Engineer: The target is a RelE/ParE family toxin from a Sphingomonadales type II toxin-antitoxin system: MASVIWRQEALDELDAIIVYIKGFDPSAAVKTGGRLIALGQSLVDFPRRGRPMGDGLRELTSVPPYIIRYHVVDEAVHILSVRHGARLLD

The starting minibinder is: SIIQEMKSIIDQAEKKLSKAKTLEGKIDVFSQAIILLMAAVELINAEEAKEILEKVEKLMAKYPEAAKNPRVQKLFNRLKSMLEKQMQ

Where do they meet?

Analyst: Binder helix 2 lies across the target's helices and reaches its strand residues I5 and W6, while binder helix 5 meets target Q8 and D15. All structures and outcomes here are predictions, with no measured affinities behind them.

Engineer: What comes of mutating the binder from I to V at position 35, L to F at position 43 and R to K at position 71?

Analyst: Together they are predicted to be very harmful. Originally, I35 rests against target L14 and D15, L43 against target P26, and R71 against target Q8. This candidate cannot be placed reliably, and no single mutation can be blamed.

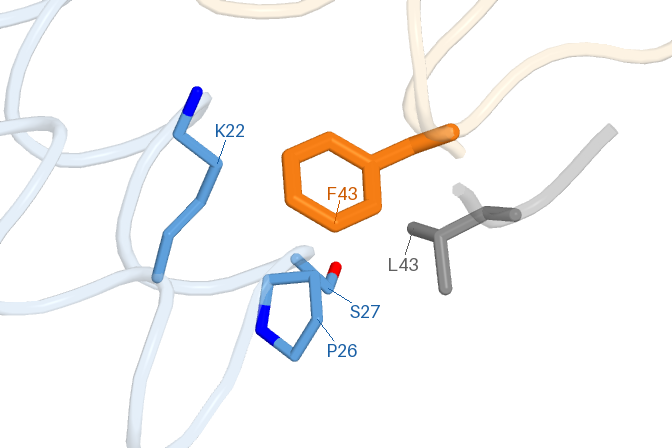
L to F at position 43, with the old side chain gray, the new one orange, and target K22, P26 and S27 blue. The close-ups each come from a single predicted structure, whose polar contacts are dashed; the text follows the consensus of the predictions, so the two can differ.

Engineer: And D to F at position 28?

Analyst: That is predicted to be very harmful. D28 hydrogen bonds to the backbone of target W6, which a phenylalanine side chain cannot do. Its rigid bulk may also fit poorly, though there is no dependable pose to check.

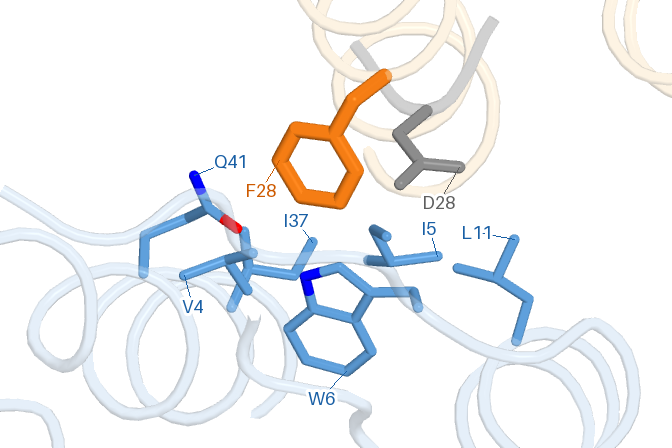
D to F at position 28, with target I5, W6 and L11.

Engineer: What about D to Q at position 28?

Analyst: It is predicted to be very helpful, giving the best design so far. Glutamine keeps the backbone hydrogen bond and also packs against target W6, although binder E24 leaves target I5. A longer, neutral side chain may suit this strand better.

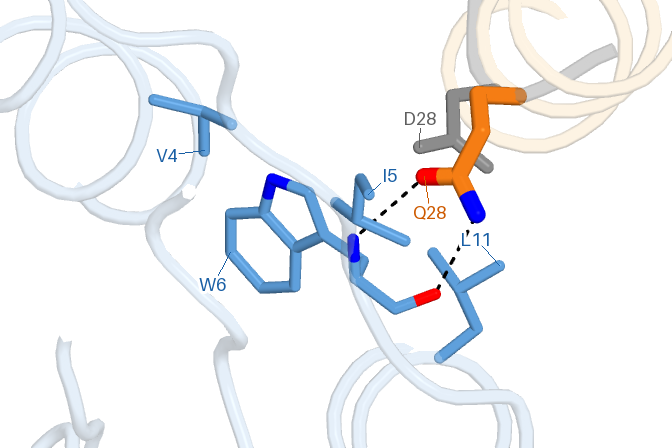
D to Q at position 28, with target I5, W6 and L11.

Engineer: Building on Q28, how does L to P at position 36 fare?

Analyst: Proline is predicted to be severely harmful. L36 covers target G33, G34 and I37, where the glycines leave room for a large side chain. No reliable pose remains, plausibly because proline removes that cover and disrupts helix 2.

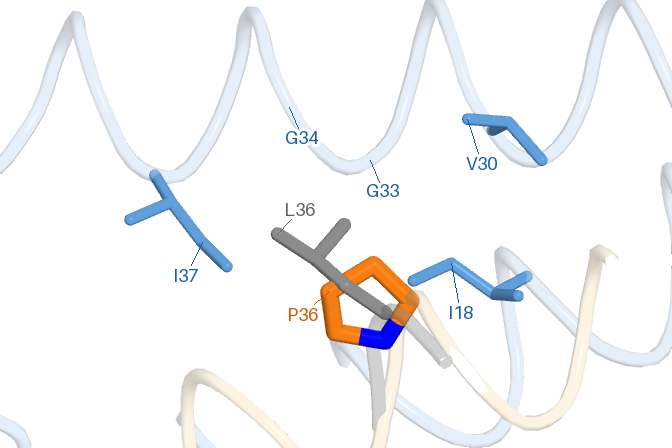
L to P at position 36, overlaid on the earlier pose beside target G33, G34 and I37.

Engineer: And L to V at position 43?

Analyst: It is predicted to be harmless, leaving things about level. Valine touches target P26 as leucine does, and binder I2 picks up target S27. The best design so far keeps L43.

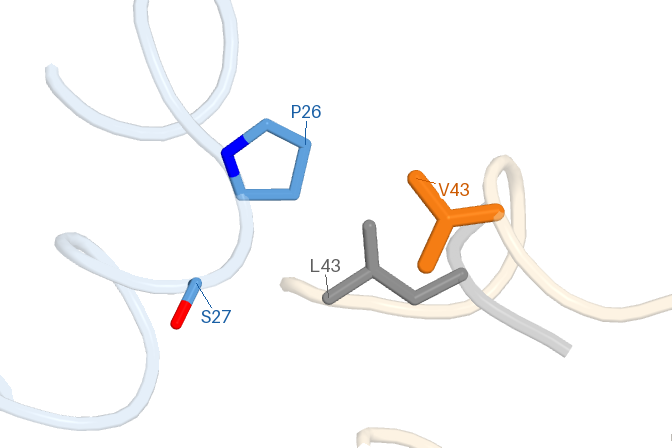
L to V at position 43, with target P26 and S27.

Engineer: What of Q to V at position 28, Q to I at position 32 and A to E at position 39?

Analyst: The set is predicted to be very harmful, with no trustworthy placement. Beforehand, Q28 meets target W6, Q32 target I37, and A39 target A29 and V30. Glutamate may suit that last, nonpolar spot poorly, but its effect is not isolated.

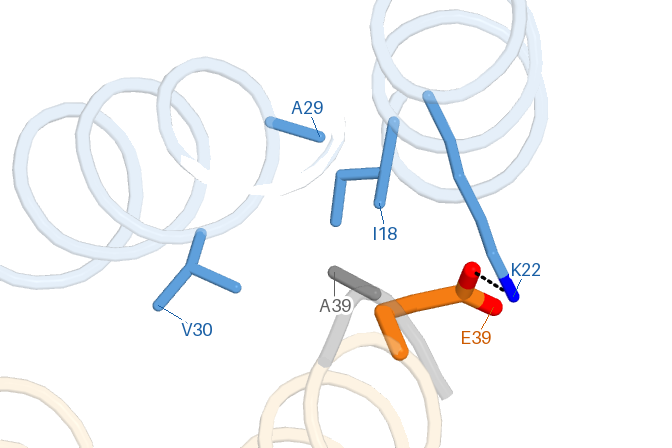
A to E at position 39, with target I18, K22, A29 and V30.

Engineer: How about L to P at position 36 with R to Y at position 78?

Analyst: This pair is predicted to be strongly harmful. It replaces both the leucine over the target's glycines and the arginine salt-bridged to target D15, and no convincing complex emerges. Proline alone does similar damage, so tyrosine's effect is unknown.

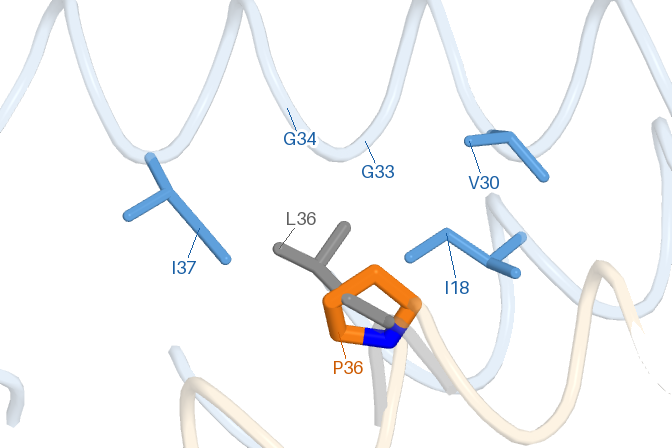
L to P at position 36, superimposed on the earlier pose near target G33, G34 and I37.

Engineer: And Q to T at position 28 with M to K at position 38?

Analyst: These are predicted to be helpful, and both carry forward. T28 still packs against target W6 but lacks the hydrogen bond. Where M38 only grazes target D15 and K22, K38 forms a salt bridge with that aspartate, while binder R78 loses its own. Either mutation could account for the gain.

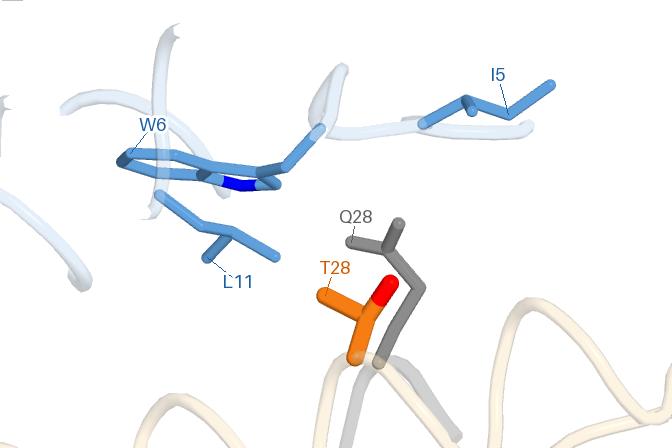
Q to T at position 28, with target I5, W6 and L11.

Engineer: What does R to Y at position 71 do?

Analyst: Tyrosine is predicted to be helpful and joins the best design so far. Arginine packs only against target Q8, whereas the ring spans target Q8, L11 and D12, with hydrogen bonds to D12 and its backbone. Binder T28 gains a hydrogen bond to the target W6 backbone, and binder E24 and S31 meet target I5 and L11. The broader contact probably explains the benefit.

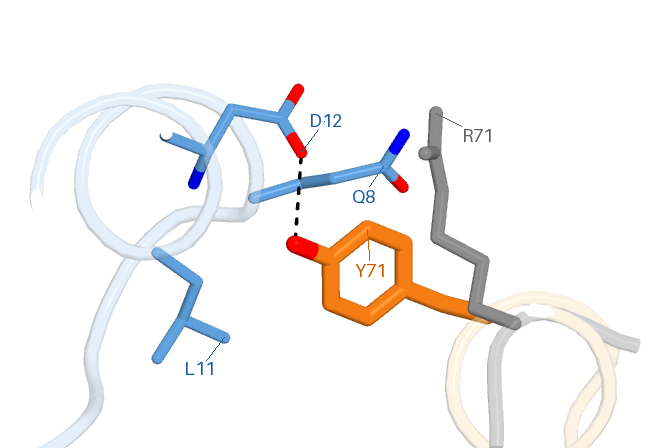
R to Y at position 71, with target Q8, L11 and D12.

Engineer: Then S to N at position 31, L to R at position 43 and Y to H at position 71?

Analyst: The combination is predicted to be very harmful. N31 and R43 preserve the contacts with target L11 and P26, but H71 engages only target Q8, and binder T28 loses its hydrogen bond. The shorter reach at 71 may contribute.

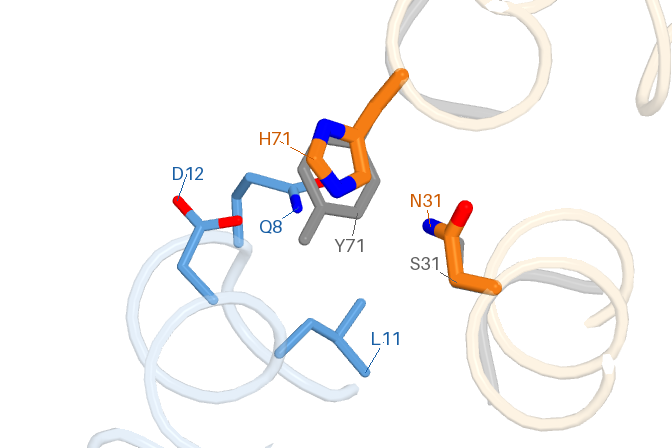
Y to H at position 71 and S to N at position 31, with target Q8, L11 and D12.

Engineer: What about I to Y at position 35, L to V at position 43 and Y to N at position 71?

Analyst: They are predicted to be highly harmful. I35 touches target L11, L14 and D15, whereas Y35 misses L14, and N71 merely brushes target Q8. Binder T28 loses its hydrogen bond and S31 its packing. Since V43 alone changes little in an earlier candidate, suspicion falls on the other two.

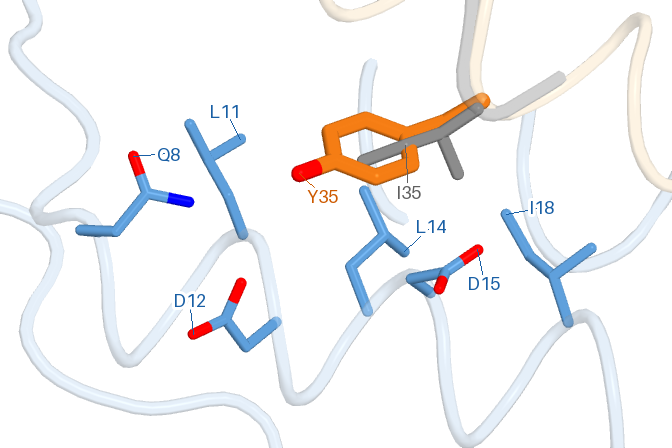
I to Y at position 35, with target L11, L14 and D15.

Engineer: And E to K at position 65?

Analyst: The charge reversal is predicted to be harmless, with no real gain, and is not kept. Neither side chain, on binder helix 4, makes lasting contact with the target.

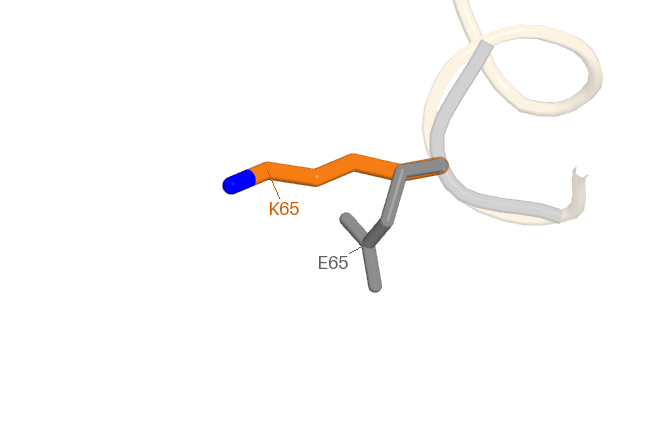
E to K at position 65, with no target residue near enough to draw.

Engineer: How do I to S at position 2, I to Y at position 35 and Y to I at position 71 fare?

Analyst: The trio is predicted to be very harmful, leaving the placement uncertain. Binder I2 has no stable target contact to lose, but I35 and Y71 both press on the target helix bearing L11, making their replacement the likelier cause.

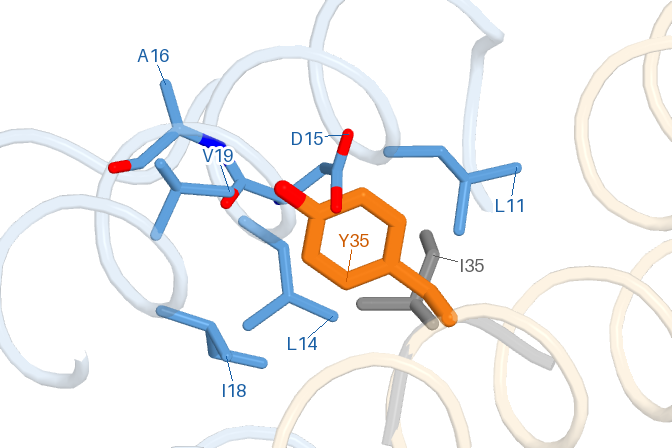
I to Y at position 35, overlaid on the earlier pose beside target L11, L14, D15 and I18.

Engineer: What of E to M at position 5 with S to Y at position 31?

Analyst: That pairing is predicted to be very harmful. E5, on binder helix 1, hardly reaches target V30, while S31 sits against target L11. Tyrosine might crowd that spot, but without a reliable pose the cause stays open.

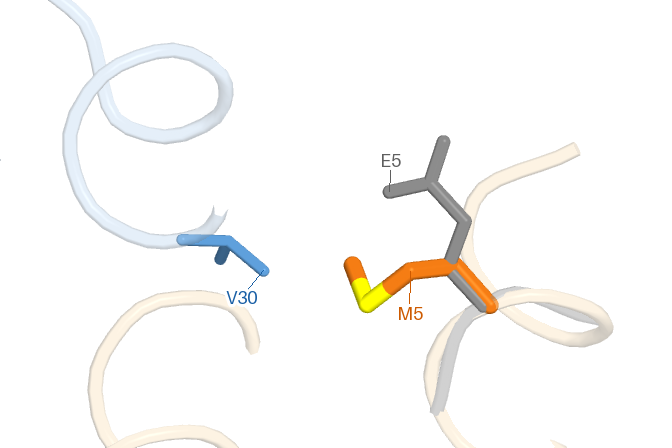
E to M at position 5, overlaid on the earlier pose near target V30.

Engineer: And I to Y at position 35 by itself?

Analyst: Alone, it is predicted to be severely harmful. Isoleucine's fit against target L11, L14 and D15 gives way to no dependable arrangement, suggesting that the ring is too large for this central position.

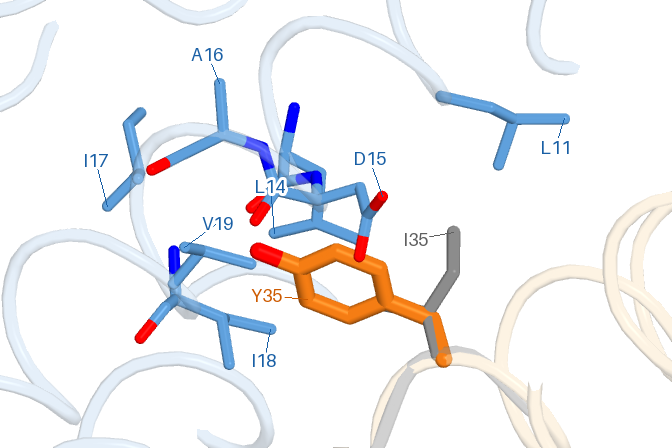
I to Y at position 35, superimposed on the earlier pose near target L11, L14, D15 and I18.

Engineer: How about A to L at position 39 with M to I at position 82?

Analyst: The two are predicted to be very harmful. A39 lightly touches several target residues, including A29 and V30, whereas L39 packs against target I18, V19 and K22. Binder E42 gains a salt bridge to target K22, and position 82 loses its faint contact there. These contacts do not explain the drop.

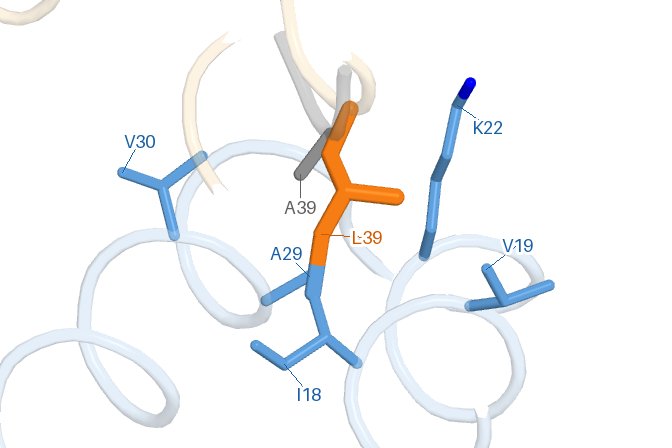
A to L at position 39, with target I18, V19, K22, A29 and V30.

Engineer: And S to I at position 31, K to H at position 38 and Y to K at position 71?

Analyst: Together they are predicted to be helpful, and all are kept. I31 offers target L11 a more hydrophobic neighbor than serine. H38 lies against target K22, and binder R78 takes back the salt bridge to target D15. K71 still touches target Q8 and trades tyrosine's other contacts for a salt bridge with target D12. Binder T28 and A39 add packing, although E24 leaves target I5 and binder T28 and Q32 lose hydrogen bonds to target W6 and Q41. Pairing both aspartates may outweigh those losses, but no mutation earns individual credit.

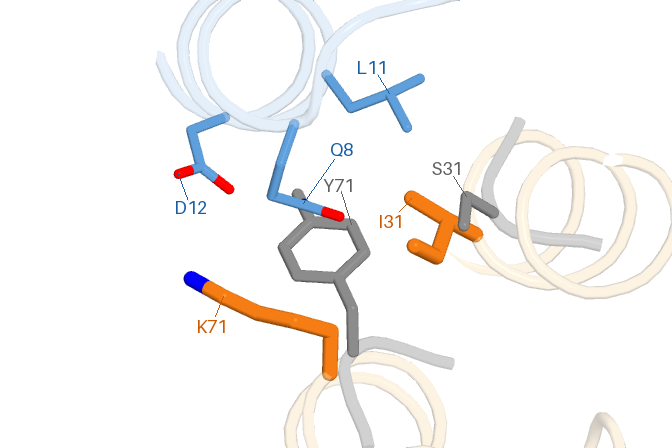
Y to K at position 71 and S to I at position 31, with target Q8, L11 and D12.

Engineer: Which candidate is best overall?

Analyst: That last one, predicted to be far better than the start, carrying T28, I31, H38 and K71: SIIQEMKSIIDQAEKKLSKAKTLEGKITVFIQAIILLHAAVELINAEEAKEILEKVEKLMAKYPEAAKNPKVQKLFNRLKSMLEKQMQ

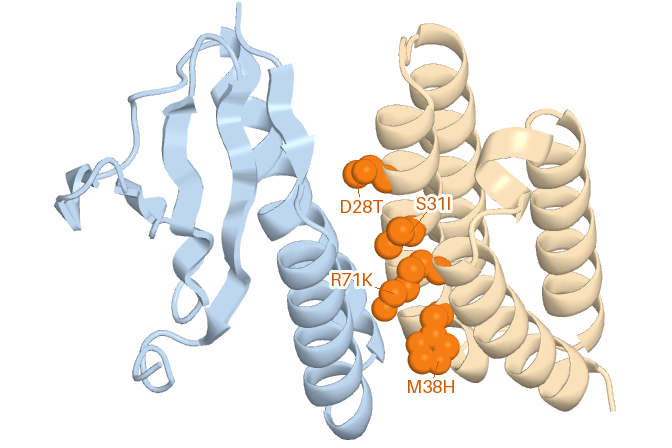
The whole final complex, with the target pale blue, the binder pale orange and side chains that differ from the start as orange spheres.

Engineer: What does this target want from a binder?

Analyst: The predictions favor an intact helix 2 with modestly sized nonpolar side chains: I31 against target L11, I35 against target D15 and I18, L36 over target G33, G34 and I37, and little A39 against target A29. Leucine or valine at 43 serves for target P26, and neutral, polar glutamine or threonine at 28 suits target W6.

Around that core they favor complementary charges, with binder K71, R78 and E42 paired to target D12, D15 and K22, respectively. Tyrosine is another good option at 71.

They disfavor proline at 36, phenylalanine at 28 and tyrosine at 35, each harmful alone. Tyrosine at 31, larger residues at 39, and histidine, asparagine or isoleucine at 71 also look risky, though that evidence comes only from combined mutations.